# Side-chain swaps in a nanobody against a DUF4031 domain

The target was a DUF4031 domain-containing protein from Actinomycetes.

Target sequence: MTLYIDPPNWPGHGRMWSHLVSDVSFEELHAGAAAIGCPPRAFDGDHYDIPAERYADAVAAGAVEVGSKELVQRLTAAGLRRPKGRPRA

Starting nanobody, numbered sequentially along its chain: EVQLQESGGGLVQAGGSLRLSCAASGSSISNYFVGWYRQAPGKQREVVAVITPTGLAFYVDSVKGRFTISRDNAKNTVYLQMNSLKPEDTAVYYCNVIDVEEGRLSEWGKGTLVTVSS

Predicted structure:
Amino acid sequence: MTLYIDPPNWPGHGRMWSHLVSDVSFEELHAGAAAIGCPPRAFDGDHYDIPAERYADAVAAGAVEVGSKELVQRLTAAGLRRPKGRPRA
Amino acid sequence: EVQLQESGGGLVQAGGSLRLSCAASGSSISNYFVGWYRQAPGKQREVVAVITPTGLAFYVDSVKGRFTISRDNAKNTVYLQMNSLKPEDTAVYYCNVIDVEEGRLSEWGKGTLVTVSS
């Protein structure tokens, strides 16, 4: 099991953010994120939002650093991609 | 809702073993992620291990190779086998249901105290 994380280059709410994903399953993502200490509410569709302050913790816990384009490519190839602009119902 | 009760803690010498139990009642936990957590005096509660509904297990680095999380859905129970215990493992241990759909944890129980003497 391997989780992937992009650099904390995404601004929001006065902070910088990374995205944590799995290229295998949401089951792996949820369990791996919990083991890193991410709160369940940080999940957003197909990823966990990781604040810059916790980026080093995620990498130390085994998340593999990749660029944002590669992160989306891995999600798409695994069939896990959930674009944010699309309503559920 | 689901009620969780931790048991199996105690005093043990460094290098020893303990098995903790997380017994659930009220409803089945077979479809939930379940986590073991610990809280040492003066510190924040931290995750130790997580098990998925399908039985995949995830561990923090400090316990990998020493602790094993498992589930027995027929008994509605999750276990934490703790081997090669160190004084640093001394804490109150808690289990909790991780509700990924609602984005929250269940209510915390009383926990079970593990004391590892040097």

All structures and binding outcomes here were predicted by computation rather than measured.

## Trial 1: F33K and T54S

The binder's Phe33, in CDR1, lay against Glu27, His30 and Ala31 of a target helix. Thr54, in CDR2, touched Glu27 and made two hydrogen bonds to it, one involving backbone. With F33K and T54S in place, the binder was predicted to fall far short of the starting design, which remained the reference.

No reliable binding mode emerged. Losing a flat ring against the helix may have been costly, but the swaps were not tested separately.

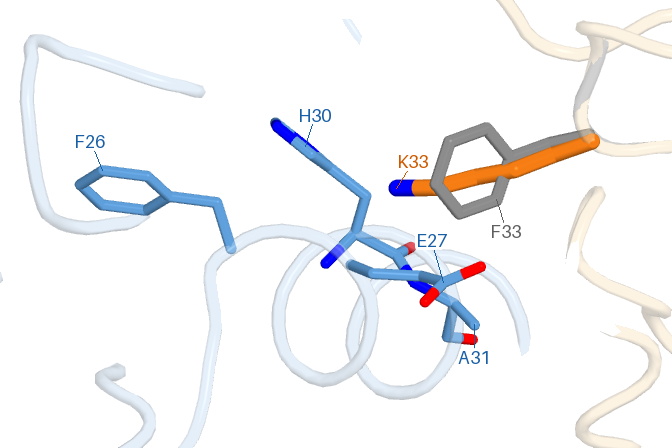
F33K laid onto the earlier pose near target Phe26, Glu27, His30 and Ala31, with the old side chain gray, the new one orange and target residues blue. These views use one predicted model apiece and draw its polar contacts as dashes; the text follows the consensus of the predictions, so the two can differ.

## Trial 2: T52S, T54S and V100I

The binder's Thr52 and Thr54 both hydrogen-bonded to the target's Glu27, while Val100, in CDR3, touched His30. Following T52S, T54S and V100I, the binder was expected to bind more tightly, and it became the reference.

The serines kept the hydrogen bonds, Ile100 still met His30, and the binder's Pro53 gained contact with Glu27. Serine retains threonine's hydroxyl without its methyl, which may have let the loop settle around the carboxylate, although no swap could be credited alone. The presence of T54S here also pointed to F33K as the problem in trial 1.

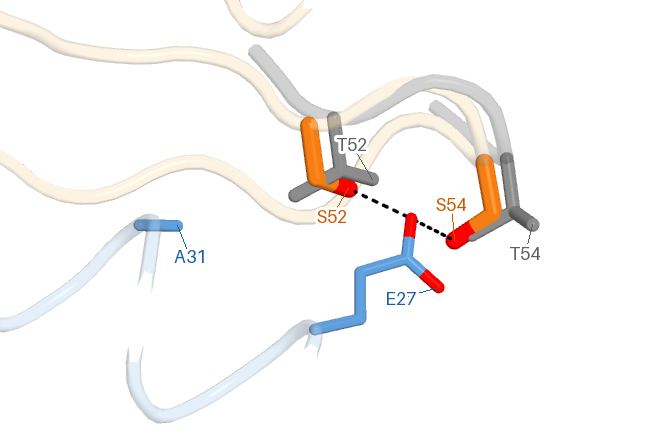
T52S and T54S beside target Glu27 and Ala31.

## Trial 3: I98V

The binder's Ile98, in CDR3, rested against the target's Pro40. I98V appeared highly detrimental to predicted binding and was dropped.

The variant could not be placed with confidence. Valine is just one carbon shorter, so the nonpolar contact with the proline ring probably depended on isoleucine's full reach.

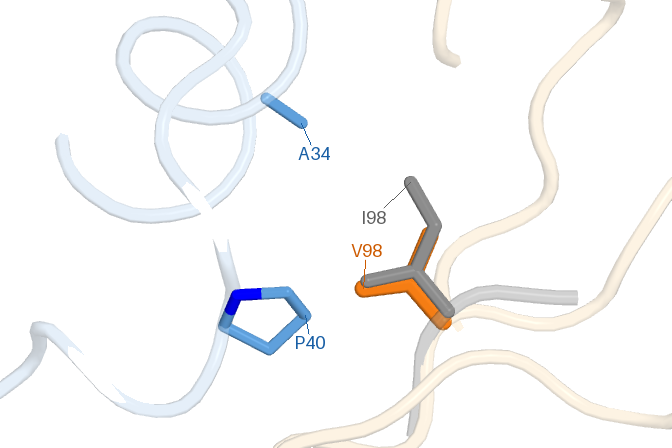
I98V near target Ala34 and Pro40.

## Trial 4: F33Y and L105Y

Phe33 of the binder still covered the target's Glu27, His30 and Ala31, while Leu105, in CDR3, now only grazed Pro40. With F33Y and L105Y in place, the modelled binder appeared to outbind the reference and replaced it.

Tyr33 kept all three contacts, and Tyr105 sat more fully against Pro40. Aromatic rings stack well on proline, which offered a plausible explanation, though either tyrosine could have contributed.

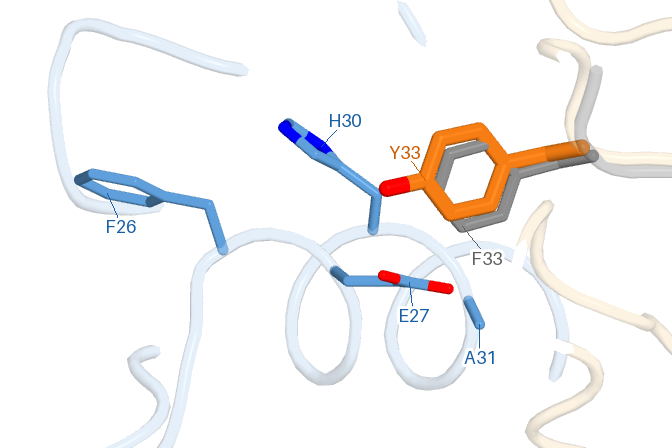
F33Y beside target Phe26, Glu27, His30 and Ala31.

## Trial 5: S54T and Y105P

The binder's Ser54 hydrogen-bonded to the target's Glu27, and Tyr105 leaned on Pro40. Following S54T and Y105P, the binder was predicted to bind far less tightly, and neither swap was kept.

No convincing complex formed. Threonine at 54 had bonded to Glu27 in the starting design, so Y105P was the likelier cause: it removed the aromatic ring and restricted the CDR3 backbone.

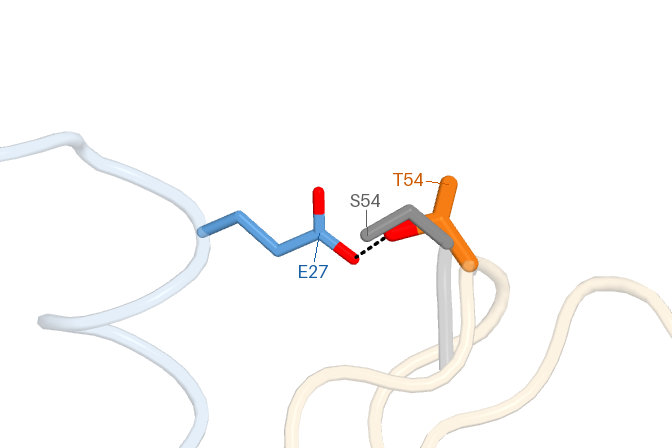
S54T beside target Glu27.

## Trial 6: S106G

The binder's Ser106, in CDR3, had no stable contact with the target. S106G appeared beneficial to computed binding, and the variant became the reference.

Gly106 made no lasting contact either, so the contacts did not explain the gain. Glycine's backbone freedom may have helped the loop position neighboring Tyr105.

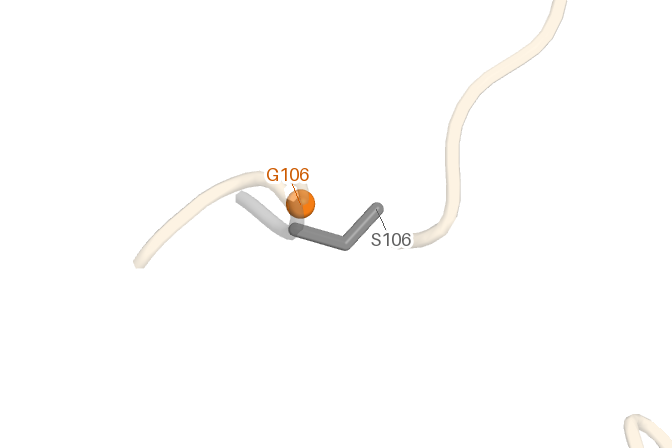
S106G, with no target residue close enough to be drawn.

## Trial 7: Y33N and S54P

The binder's Tyr33 spanned the target's Glu27, His30 and Ala31, and Ser54 made two hydrogen bonds to Glu27. With Y33N and S54P in place, the binder was predicted to underperform the reference by a wide margin and was set aside.

Its placement was uncertain. Asparagine offers little nonpolar surface, and proline has neither a hydroxyl nor a backbone NH to donate, so either swap could have undone the fit.

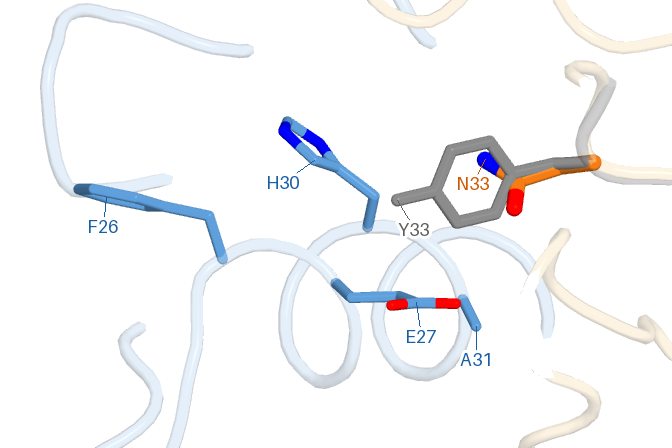
Y33N laid onto the earlier pose near target Phe26, Glu27, His30 and Ala31.

## Trial 8: S54K

The binder's Ser54 held the target's Glu27 through both a backbone and a side-chain hydrogen bond. Following S54K, the binder was expected to bind about as tightly as the reference, which was retained.

Lys54 kept the backbone bond and lay along Glu27, while the side-chain bond and Pro53's contact disappeared. The hydroxyl therefore seemed replaceable, but a positive charge beside the glutamate brought no net advantage.

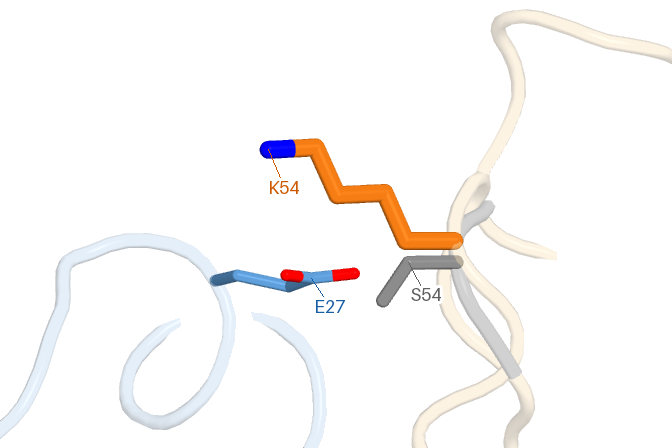
S54K beside target Glu27.

## Trial 9: S52H, P53N and Y59L

In CDR2, Ser52 hydrogen-bonded to the target's Glu27, Pro53 touched the same residue, and Tyr59 brushed Ala35. Together, S52H, P53N and Y59L appeared severely detrimental to predicted binding and were discarded.

No dependable arrangement was found. Histidine may have crowded Glu27, and losing proline may have loosened the loop, but the three effects could not be separated.

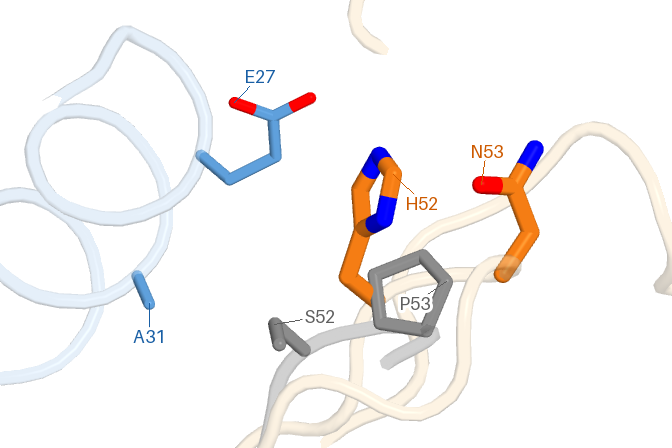
S52H and P53N near target Glu27 and Ala31.

## Trial 10: F58W, I98V and R104Y

The binder's Phe58, in CDR2, contacted the target's Met1, Glu28, Ala31 and Gly32. In CDR3, Ile98 met Pro40 and Arg104 just reached it. With F58W, I98V and R104Y in place, the modelled binder trailed the reference badly and was not kept.

It lacked a credible docking position. I98V alone had done the same in trial 3, so little could be inferred about the other two swaps.

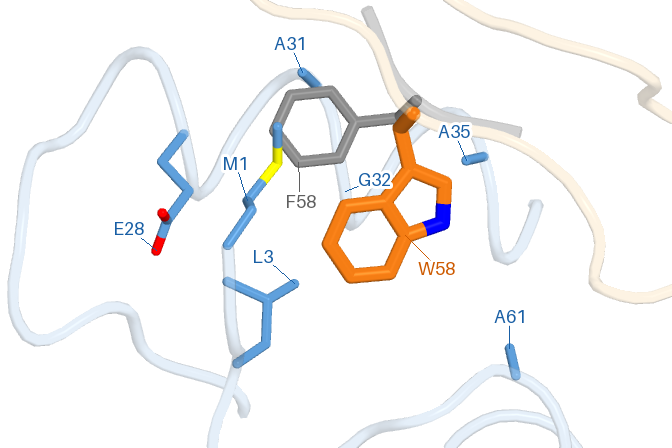
F58W among target Met1, Leu3, Glu28, Ala31, Gly32, Ala35 and Ala61.

## Trial 11: R104E

The binder's Arg104 made only a glancing contact with the target's Pro40. Following R104E, the binder was predicted to bind less tightly, so arginine stayed.

Glu104 skimmed Pro40 in the same way, leaving the loss unexplained by contacts. The charge reversal may have been unfavorable toward a site that included the acidic Glu27 and Glu28.

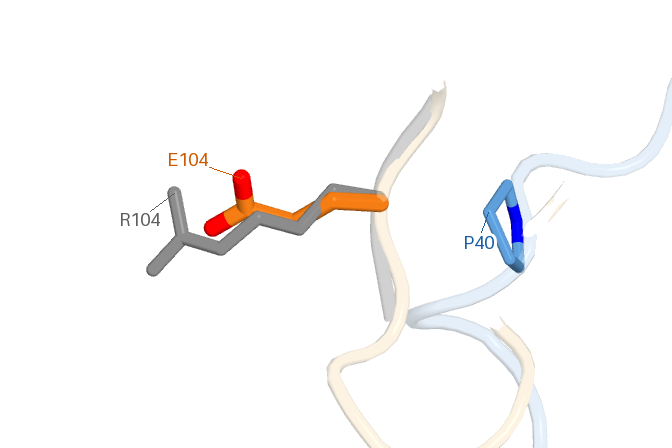
R104E near target Pro40.

## Trial 12: F58M

The ring of the binder's Phe58 lay across the target's Met1, Glu28, Ala31 and Gly32. F58M appeared inconsequential for computed binding, and the reference stood.

Met58 kept three of those partners but lost Glu28. Elsewhere, Pro53 lost contact with Glu27, and the binder's Gly103 gained a backbone-to-backbone hydrogen bond with the target's Arg41. A flexible nonpolar chain apparently could stand in for the ring over the small alanine and glycine.

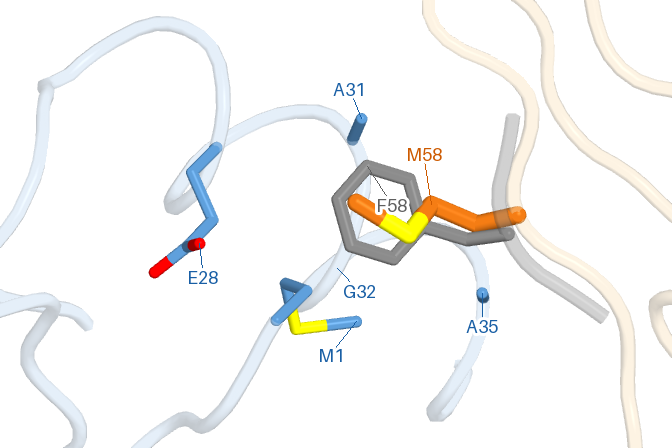
F58M near target Met1, Glu28, Ala31, Gly32 and Ala35.

## Trial 13: Y33L and S52T

The binder's Tyr33 touched the target's Glu27, His30 and Ala31, and Ser52 hydrogen-bonded to Glu27. With Y33L and S52T in place, the binder was predicted to underperform the reference, and both swaps were dropped.

Thr52 kept its hydrogen bond, but Leu33 no longer reached Glu27. The binder also lost the contacts of Val50 with Ala35, Leu56 with Glu27 and Phe58 with Gly32. The Gly103 bond to Arg41 reappeared, evidently without compensating. Either swap may have shifted CDR2 against the helix.

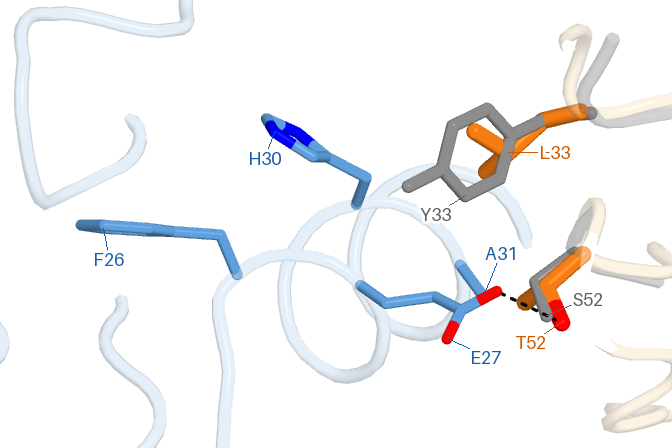
Y33L and S52T near target Phe26, Glu27, His30 and Ala31.

## Trial 14: L56T, F58Y and I100L

The binder's Leu56, in CDR2, flanked the target's Glu27. Phe58 covered Met1, Glu28, Ala31 and Gly32, and Ile100 touched His30. Following L56T, F58Y and I100L, the binder was expected to bind much less tightly, and the reference was unchanged.

The complex could not be modelled reliably. Two swaps added hydroxyls to nonpolar side chains and the third moved a branch point, so altered polarity or shape could have been responsible.

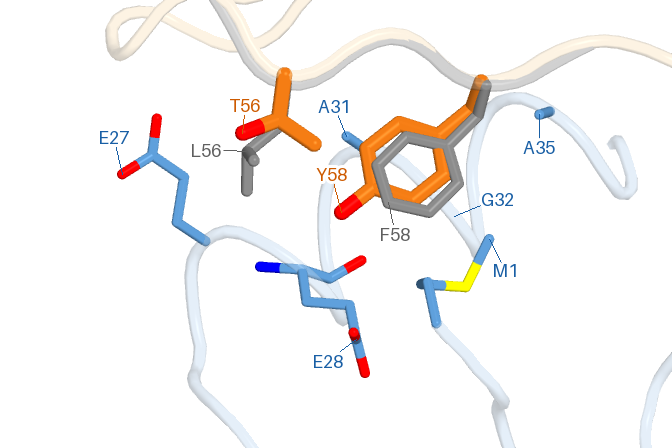
F58Y and L56T laid onto the earlier pose near target Met1, Glu27, Glu28, Ala31, Gly32 and Ala35.

## Trial 15: S52Y, S54A and R104L

The binder's Ser52 and Ser54 both hydrogen-bonded to the target's Glu27, while Arg104 lay at the edge of Pro40. S52Y, S54A and R104L together appeared strongly detrimental to predicted binding and were not carried forward.

No clear binding mode remained. Because position 54 had tolerated losing its hydroxyl in trial 8, the bulky tyrosine at 52 was a stronger suspect than the alanine, though the lost charge at 104 may also have mattered.

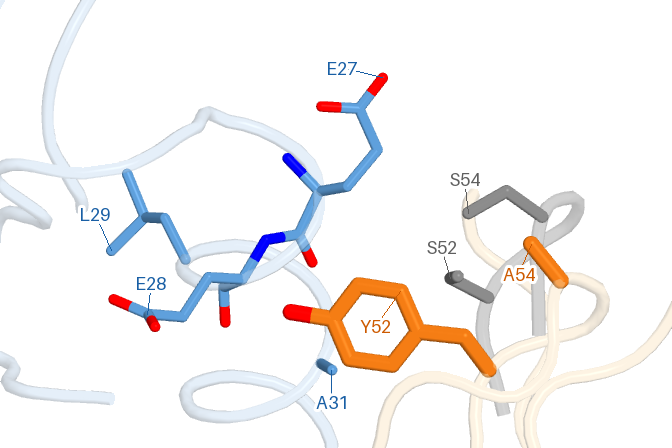
S52Y and S54A near target Glu27, Glu28, Leu29 and Ala31.

## Trial 16: F58L and I100R

The binder's Phe58 sat over the target's Met1, Glu28, Ala31 and Gly32, and Ile100 rested on His30. With F58L and I100R in place, the modelled binder fell well below the reference and was rejected.

It had no trustworthy position on the target. Branched leucine may have fitted less well than methionine had, or arginine's length and charge may have disturbed the His30 contact.

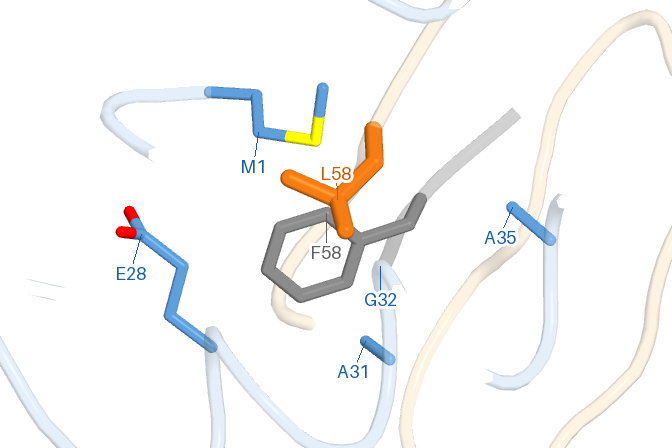
F58L near target Met1, Glu28, Ala31, Gly32 and Ala35.

## Trial 17: S52K

The binder's Ser52 sat against the target's Glu27 and hydrogen-bonded to it. Following S52K, the binder was predicted to bind far less tightly, so serine stayed.

This single swap left no confident placement, despite offering the glutamate an opposite charge. Histidine and tyrosine at 52 had accompanied similar losses, whereas serine and threonine kept the bond. The position probably had room only for a small side chain.

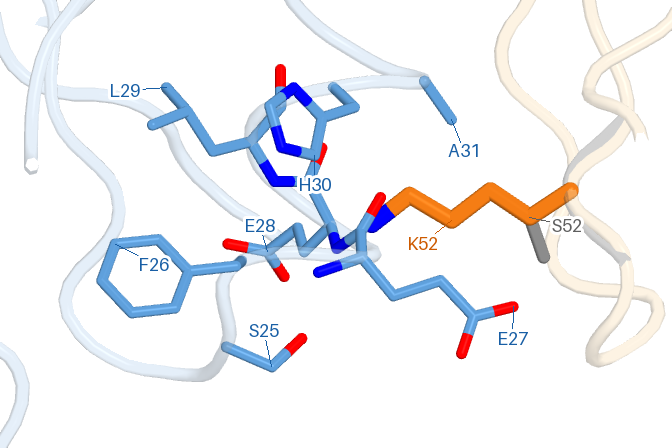
S52K laid onto the earlier pose near target Ser25, Phe26, Glu27, Glu28, Leu29, His30 and Ala31.

## The final design and what the target wanted

The best design came from trial 6 and carried F33Y, T52S, T54S, V100I, L105Y and S106G. It was predicted to bind far better than the starting nanobody, with moderate confidence in its interface.

Final sequence: EVQLQESGGGLVQAGGSLRLSCAASGSSISNYYVGWYRQAPGKQREVVAVISPSGLAFYVDSVKGRFTISRDNAKNTVYLQMNSLKPEDTAVYYCNVIDIEEGRYGEWGKGTLVTVSS

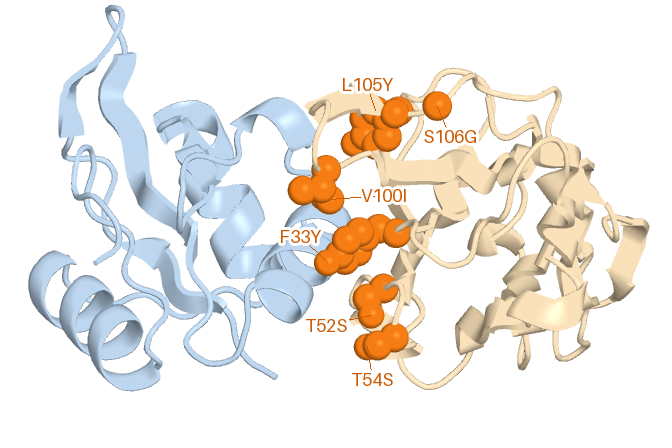
The final complex, with the target pale blue, the binder pale orange and side chains that differ from the start as orange spheres.

Around the target's Glu27, the predictions favored a small hydroxyl side chain at binder position 52 and a preserved backbone hydrogen bond at 54, where serine and lysine did about equally well. Pro53 and Leu56 flanked this glutamate.

Along the same helix, they favored an aromatic ring at 33 over Glu27, His30 and Ala31, phenylalanine or methionine at 58 over Ala31 and Gly32, and a beta-branched nonpolar residue at 100 against His30. The binder's Val47 and Val50, never varied, covered the neighboring alanines. At the target's Pro40, the preferred arrangement was isoleucine at 98 and tyrosine at 105, supported by a non-contacting glycine at 106.

The clearest swaps to avoid, each predicted to weaken binding on its own, were lysine at 52, valine at 98 and glutamate at 104. Evidence from combined swaps also argued, less directly, against other bulky residues at 52, non-aromatic residues at 33, and proline at 54 or 105.